# Mutating a nanobody against an Activator of Hsp90 ATPase homologue

The target is Activator of Hsp90 ATPase homologue 1/2-like C-terminal domain-containing protein.

Target sequence: MTNTLNKSIYLKASKADVWAFLTDPDKLAMWFHKPKTALAQGDAYAMYGTTSGDKLMWGDIITATPHSYLEYTFTIAPMGDATSTVKWTLEDVAGGTRLSLVHEGLPAGEDAFVLTLALDKGWDGHFAQLRDALHGAD

Starting nanobody, numbered sequentially rather than by an antibody scheme: QVQLVESGGGLVQPGGSLRLSCAASGFPFRLGLMIWVRQAPGKGPEWIAYILGEIAEFRDDSTKGRFTISRDNAKNTLYLQMTSLKPEDTALYYCARELFSRRVIKYRGPGTQVTVSS

Here is the predicted structure of the unmutated complex.
Amino acid sequence: MTNTLNKSIYLKASKADVWAFLTDPDKLAMWFHKPKTALAQGDAYAMYGTTSGDKLMWGDIITATPHSYLEYTFTIAPMGDATSTVKWTLEDVAGGTRLSLVHEGLPAGEDAFVLTLALDKGWDGHFAQLRDALHGAD
Amino acid sequence: QVQLVESGGGLVQPGGSLRLSCAASGFPFRLGLMIWVRQAPGKGPEWIAYILGEIAEFRDDSTKGRFTISRDNAKNTLYLQMTSLKPEDTALYYCARELFSRRVIKYRGPGTQVTVSS
């Protein structure tokens, strides 16, 4: 069995603006990690720490439907050669965009639960930064 | 090859403090999921805390207020600062690097003994 993380946030921004923050290197760097090039369907990708320059995560972009849906595989160093899948869905709502994350395929054994905890906490921190970047620091 | 070596254990009285170190080599330390684990006599292993990047968490609130996990990436060293030690903290403490792949096994050090007694 595998674990799945599900998270949603509401952003005072259009789907086009949110999409740019999921795919453009300079915008990704404001809240997440920085890829060398914009994320595009069919490409392999890697993302790097904005201060350290370390390669933090990597995978393949499976689907990139502009302003709507982004899916990529996801590997970080503790996963070795294992992969997981990250799925982003953007939906119009009154006043902004609802952004939903499904991160699935995470190892689920008792000894792997620490990885799930680390990723769960890590995504929460990134979402706080994304909200700040799109809403302006208060 | 991956190598993890703990130090800093010893005999200490209740209420005392110890800082455990885990020297790491053979892998990109700064990117690893590092874990402190302890095993008391006659009991199974118990994870205490983990660190990945800047994210750290403790399993139980009882250790969270007394212990601190940190690392020095320049020295490839993981630390566990323990304060207000109690007899129930007596255990073999070891660090581990987790890889969650079907071709990778867990890596751990031999451990360092912490004994808390009057």

All structures and binding changes described here are computational predictions, not experimental observations.

## Step 1: Leu33Pro and Leu52Val

The nanobody's Leu33, in CDR1, touches target Pro78, Val114 and Leu115, while its Leu52, in CDR2, touches target Pro78 and Ala118. What happens when both shrink?

Predicted affinity is far lower, and no reliable binding pose emerges. Shorter side chains may leave gaps, and proline may distort the backbone.

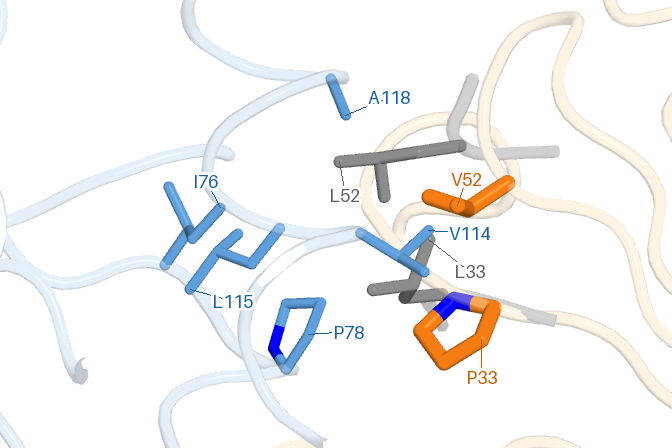
Leu33Pro and Leu52Val, with old side chains gray, new ones orange and target residues, including Pro78, Val114 and Ala118, blue. In every panel, a dashed line is a polar contact in that particular model; only those that persist from model to model count as bonds in the text.

## Step 2: Leu52Lys, Phe100Leu and Ser101Thr

Binder Leu52 meets target Pro78 and Ala118. In CDR3, Phe100 shares a backbone hydrogen bond with target Pro78 and contacts Pro107, Asp111, Ala112 and Leu115, while Ser101 hydrogen-bonds to target Asp81. How does replacing all three fare?

It is expected to reduce affinity sharply. The binder cannot be placed with confidence, perhaps because a charge enters a nonpolar patch while a well-packed ring disappears.

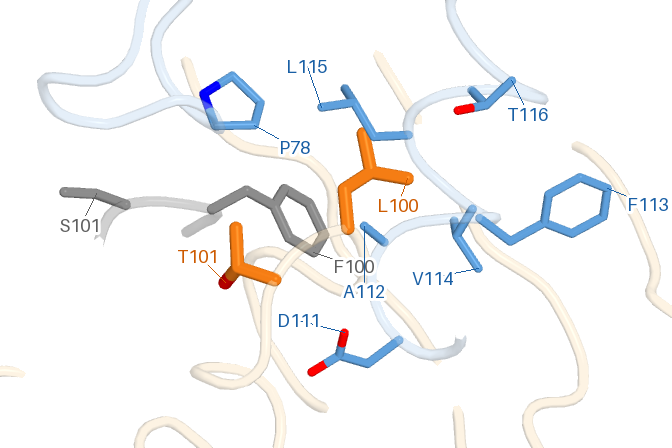
Phe100Leu and Ser101Thr, overlaid on the parent's pose near target Pro78, Asp111 and Leu115.

## Step 3: Arg30Asn, Leu33Trp and Leu52Phe

Arg30 in CDR1 forms a salt bridge with target Asp54, and both leucines rest against target Pro78 and its nonpolar neighbors. What do an amide and two aromatics bring?

Predicted affinity is much lower, with no dependable pose. Crowding by the rings, loss of the charge pair, or both could be responsible.

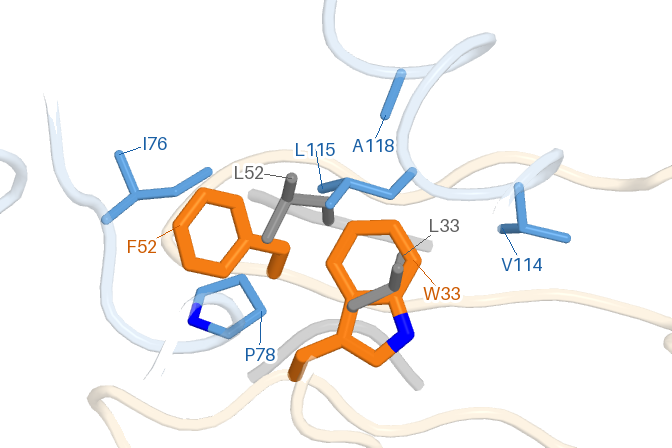
Leu33Trp and Leu52Phe beside target Pro78, Val114, Leu115 and Ala118.

## Step 4: Arg30Glu

Binder Arg30 pairs with target Asp54. What does reversing its charge do?

The mutation is expected to reduce affinity. In a shifted pose, Glu30 hydrogen-bonds to target Ser52 and touches Leu56, but lies near the negative Asp54. Repulsion probably drives the shift, which takes binder Leu33 off target Val114 and Leu115.

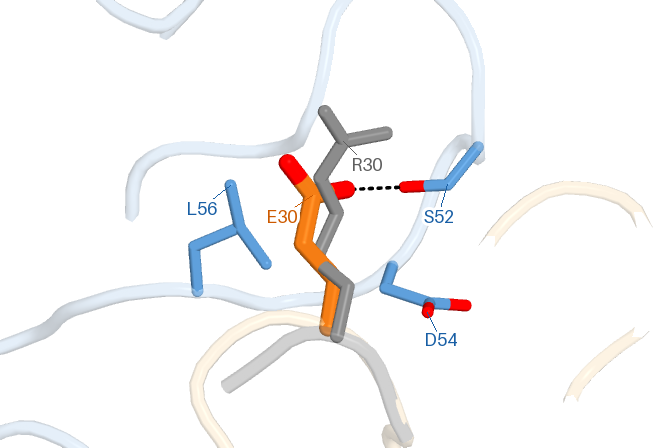
Arg30Glu near target Ser52, Asp54 and Leu56, with the parent overlaid on the new pose.

## Step 5: Leu33His

Binder Leu33 sits among target Pro78, Val114 and Leu115. How does histidine compare?

Predicted affinity is far lower, and the pose is uncertain. This single mutation suggests that a polar ring is a poor match for these hydrocarbon side chains.

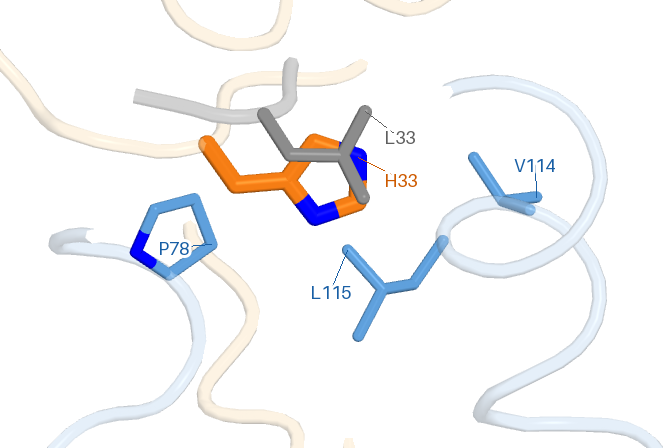
Leu33His with target Pro78, Val114 and Leu115.

## Step 6: Leu33Met and Leu99Tyr

Binder Leu33 contacts target Pro78, Val114 and Leu115, and Leu99 in CDR3 touches the same proline. What if they become methionine and tyrosine?

The pair is expected to reduce affinity greatly, and it yields no trustworthy complex. Flexible methionine may fit less snugly than branched leucine, though the two effects are not separated.

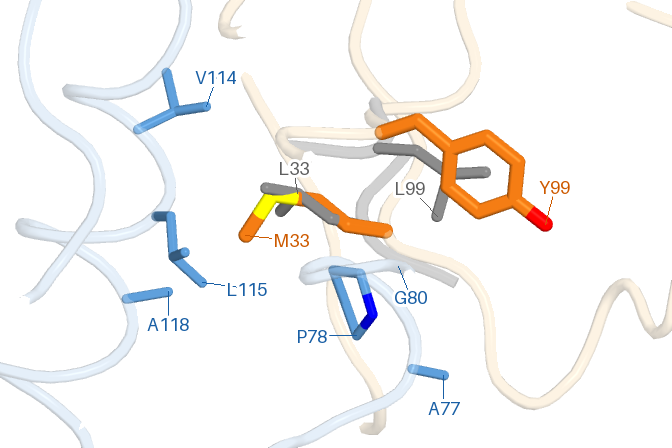
Leu33Met and Leu99Tyr around target Pro78, Gly80 and Val114.

## Step 7: Arg30Gly and Leu33Tyr

Binder Arg30 bridges to target Asp54, while Leu33 covers target Pro78, Val114 and Leu115. What follows from removing one side chain and enlarging the other?

Predicted affinity is much lower, without a credible pose. Glycine cannot form the salt bridge, and tyrosine may be too bulky for the patch.

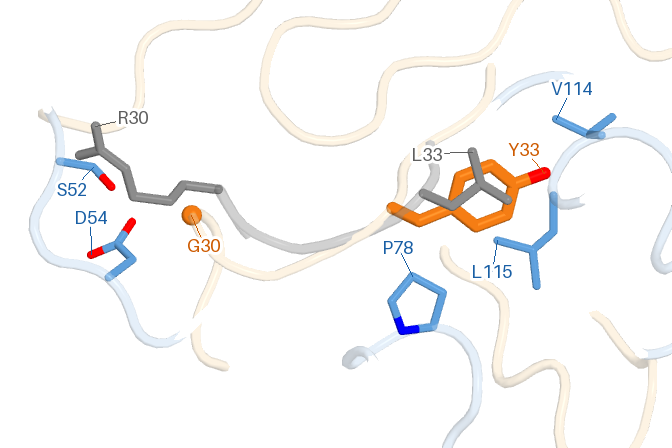
Arg30Gly and Leu33Tyr near target Asp54, Pro78 and Val114.

## Step 8: Ile35Asn

Ile35 in CDR1 leans on target Val114. What difference does an amide make?

It is expected to reduce affinity substantially, and the binder's placement becomes unclear. Asparagine may disrupt nonpolar packing, either against the target or within the nanobody.

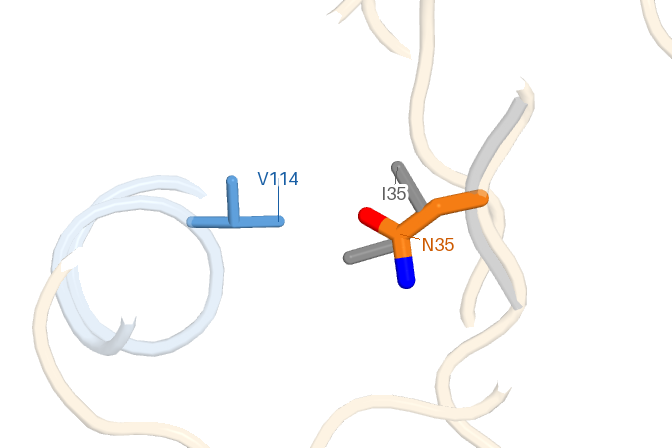
Ile35Asn, overlaid on the parent's pose beside target Val114.

## Step 9: Gly32Ser, Glu57Asp and Glu98Leu

Gly32 in CDR1 grazes target Pro78, Glu57 in CDR2 forms a salt bridge with target Lys121, and Glu98 in CDR3 brushes target Pro78 and Asp111. How do these mutations combine?

Predicted affinity is lower. Ser32 and Asp57 make no lasting contact, Leu98 remains marginal, and framework Trp47 loses target Val114 and Leu117. Aspartate may be too short to reach the lysine, but no single cause is isolated.

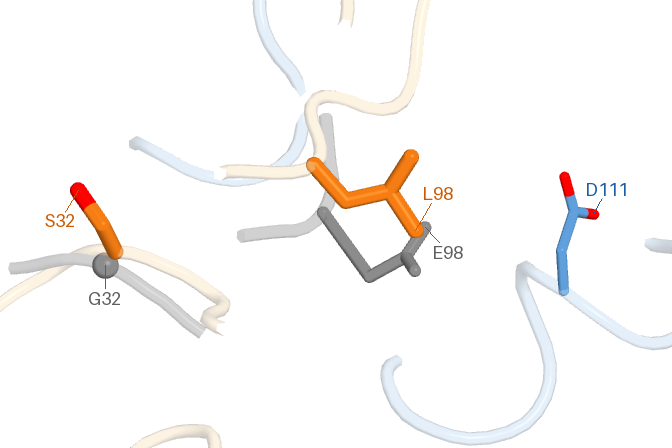
Glu98Leu and Gly32Ser, shown with target Asp111.

## Step 10: Leu31Ile and Glu98His

Leu31 in CDR1 lies against target Asp54, and binder Glu98 skims target Pro78 and Asp111. What do isoleucine and histidine change?

Together they are expected to reduce affinity strongly. No convincing pose is found, so contacts cannot explain the result.

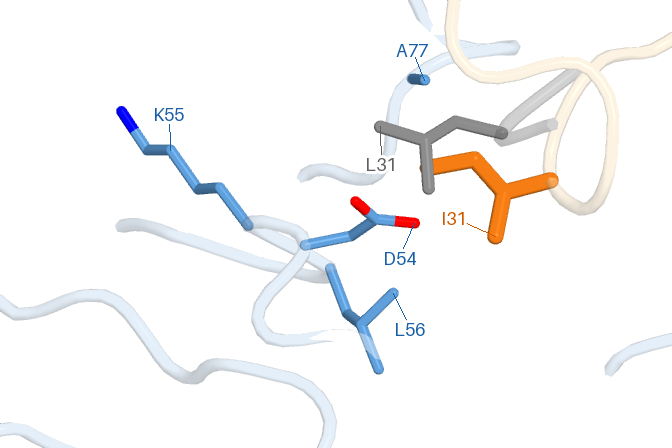
Leu31Ile among target Asp54, Lys55, Leu56 and Ala77.

## Step 11: Ala56His

Ala56 in CDR2 only just reaches target Lys121. What does a larger, polar residue do here?

Predicted affinity is far higher, and this variant replaces the starting design as the parent sequence. The His56 backbone hydrogen-bonds to target Lys121, while binder Glu57 trades its salt bridge for packing against that lysine. Because the new bond uses the backbone, histidine may act indirectly by settling the loop.

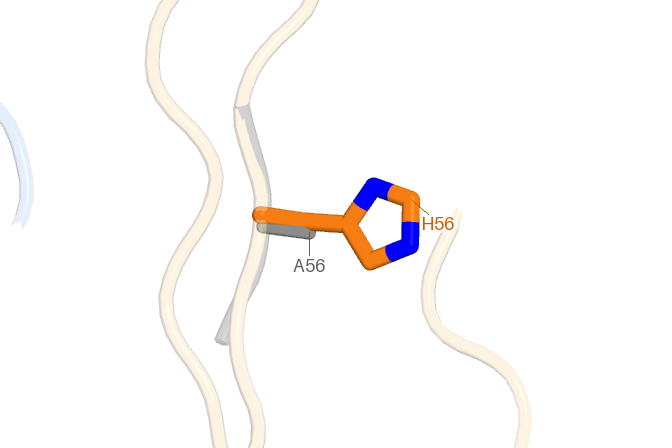
Ala56His, with no target residue near enough to be drawn.

## Step 12: Glu98Leu and Arg103Gly

Binder Glu98 lightly touches target Pro78 and Asp111, and Arg103, also in CDR3, has no stable contact in this parent. What comes of removing both charges?

The change is expected to enhance affinity, and both mutations join the parent sequence. Leu98 adds a faint contact with target Val114, Gly103 stays unengaged, and binder Ile35 loosens from that valine. These contacts explain little, though removing an acid near target Asp111 may help. Glu98Leu also appears in step 9, where its companions may mask any benefit.

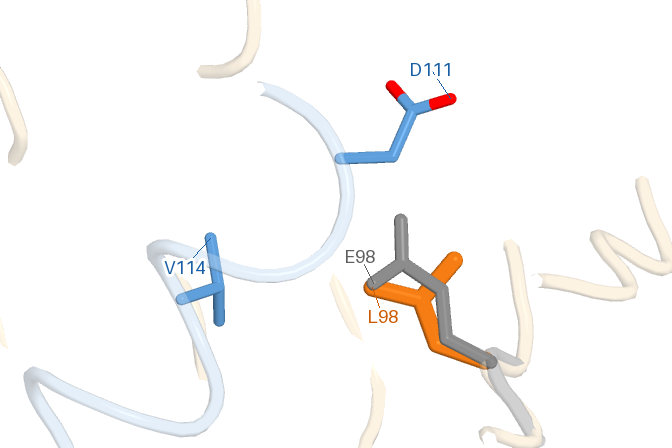
Glu98Leu beside target Asp111 and Val114.

## Step 13: Tyr50Phe and Ile55Leu

In CDR2, Tyr50 lies across target Val114, Leu117 and Ala118 and hydrogen-bonds to the Leu117 backbone. Nearby Ile55 meets target Lys121 and Gly122. How do two conservative swaps fare?

Predicted affinity is much lower. Phe50 keeps the packing but lacks the hydrogen bond, Leu55 merely grazes target His33 and Leu56, and binder His56 and Glu57 lose their hold on target Lys121. The hydroxyl, isoleucine's shape, or both probably keep CDR2 aligned.

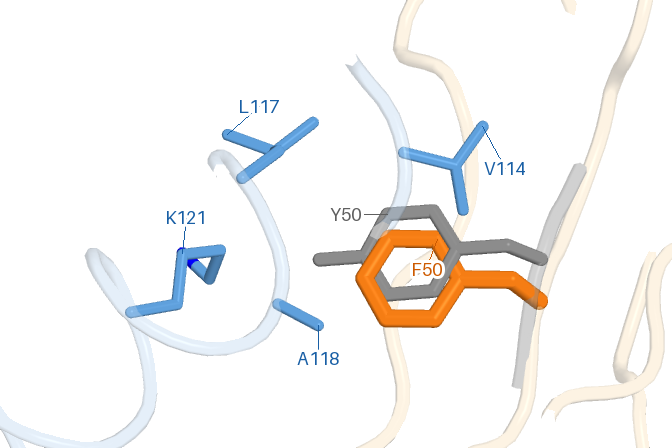
Tyr50Phe with target Val114, Leu117, Ala118 and Lys121.

## Step 14: Leu99Tyr, Val104Ser and Lys106Arg

In CDR3, Leu99 touches target Pro78, Val104 rests against target Asp111, and Lys106 forms a salt bridge with that aspartate. What results from changing all three?

Predicted affinity is higher, and all three enter the parent sequence. Tyr99 spans target Pro78 and Gly80, Ser104 largely withdraws, and Arg106 keeps the salt bridge. Binder Leu31 and Leu98 gain contacts with target Ala77 and Asp111, respectively, and Ser101 hydrogen-bonds to the target's Asp81 backbone. The loop may be better seated overall, which hints that Leu33Met is the liability in step 6.

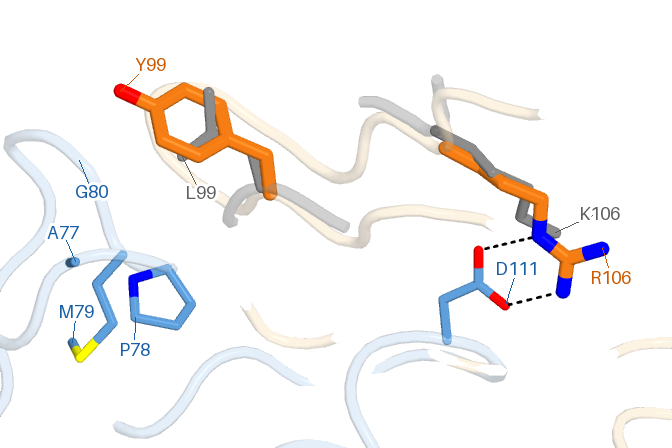
Leu99Tyr and Lys106Arg near target Pro78, Gly80 and Asp111.

## Step 15: Ile35Val and Tyr50Lys

Binder Ile35 now only brushes target Val114, while Tyr50 contacts target Val114, Leu117 and Ala118. What do valine and lysine offer?

They are expected to reduce affinity sharply. Lys50 still touches target Val114 but forms a salt bridge with Asp111 and a hydrogen bond to its backbone. The pose shifts, and CDR1 loses packing against target Asp54 and Ala77. The new charge pair apparently cannot make up for the lost contacts.

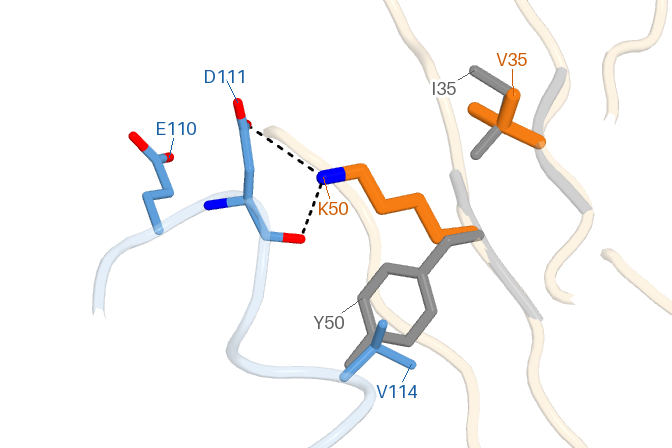
Tyr50Lys and Ile35Val near target Glu110, Asp111 and Val114, with the parent overlaid on the new pose.

## Step 16: Leu98Trp

Binder Leu98 now nestles against target Asp111 and Val114. What does a large ring do in its place?

Predicted affinity is far lower. Trp98 contacts target Asp111 and Ala112, while binder Leu31, Glu57 and Tyr99 lose target Ala77, Lys121 and Pro78, respectively. Its bulk probably disturbs the fit across all three loops.

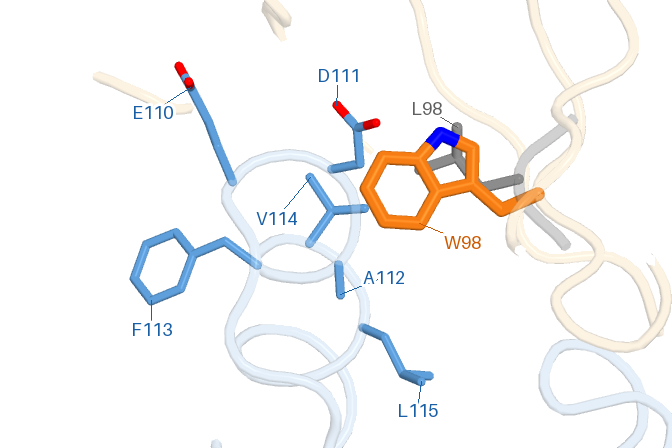
Leu98Trp among target Asp111, Ala112 and Val114.

## What this target wants from a binder

The best design comes from step 14 and carries Ala56His, Glu98Leu, Leu99Tyr, Arg103Gly, Val104Ser and Lys106Arg. Its predicted affinity is far higher than the starting design's, and its interface is modelled with confidence.

Final sequence: QVQLVESGGGLVQPGGSLRLSCAASGFPFRLGLMIWVRQAPGKGPEWIAYILGEIHEFRDDSTKGRFTISRDNAKNTLYLQMTSLKPEDTALYYCARLYFSRGSIRYRGPGTQVTVSS

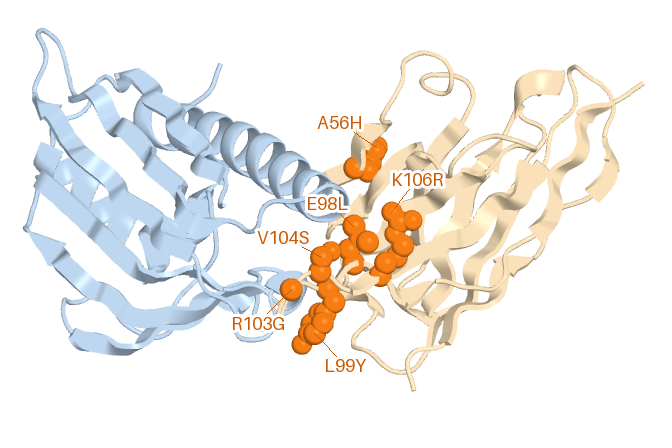
The final complex, with the target pale blue, the binder pale orange and the mutated side chains as orange spheres.

The predictions favor a closely fitted nonpolar center, with binder Leu33, Trp47, Tyr50, Leu52 and Phe100 covering target Pro78 and the helix bearing Val114, Leu115, Leu117 and Ala118. Tyr50 and Phe100 also hydrogen-bond to the target backbone.

Around this center, they favor positive side chains facing acids: binder Arg30, Arg102 and Arg106 pair with target Asp54, Asp81 and Asp111. Binder Ile55, His56 and Glu57 engage target Lys121, and histidine at 56 is the only gain traced to a single mutation. Medium-sized Leu98 and aromatic Tyr99 are favored as parts of combinations.

The clearest things to avoid in the binder, by these predictions, are an acid at 30, polar residues at 33 or 35, and tryptophan at 98. Every variant replacing Tyr50, Leu52 or Phe100 also has much lower predicted affinity, although each carries other mutations too.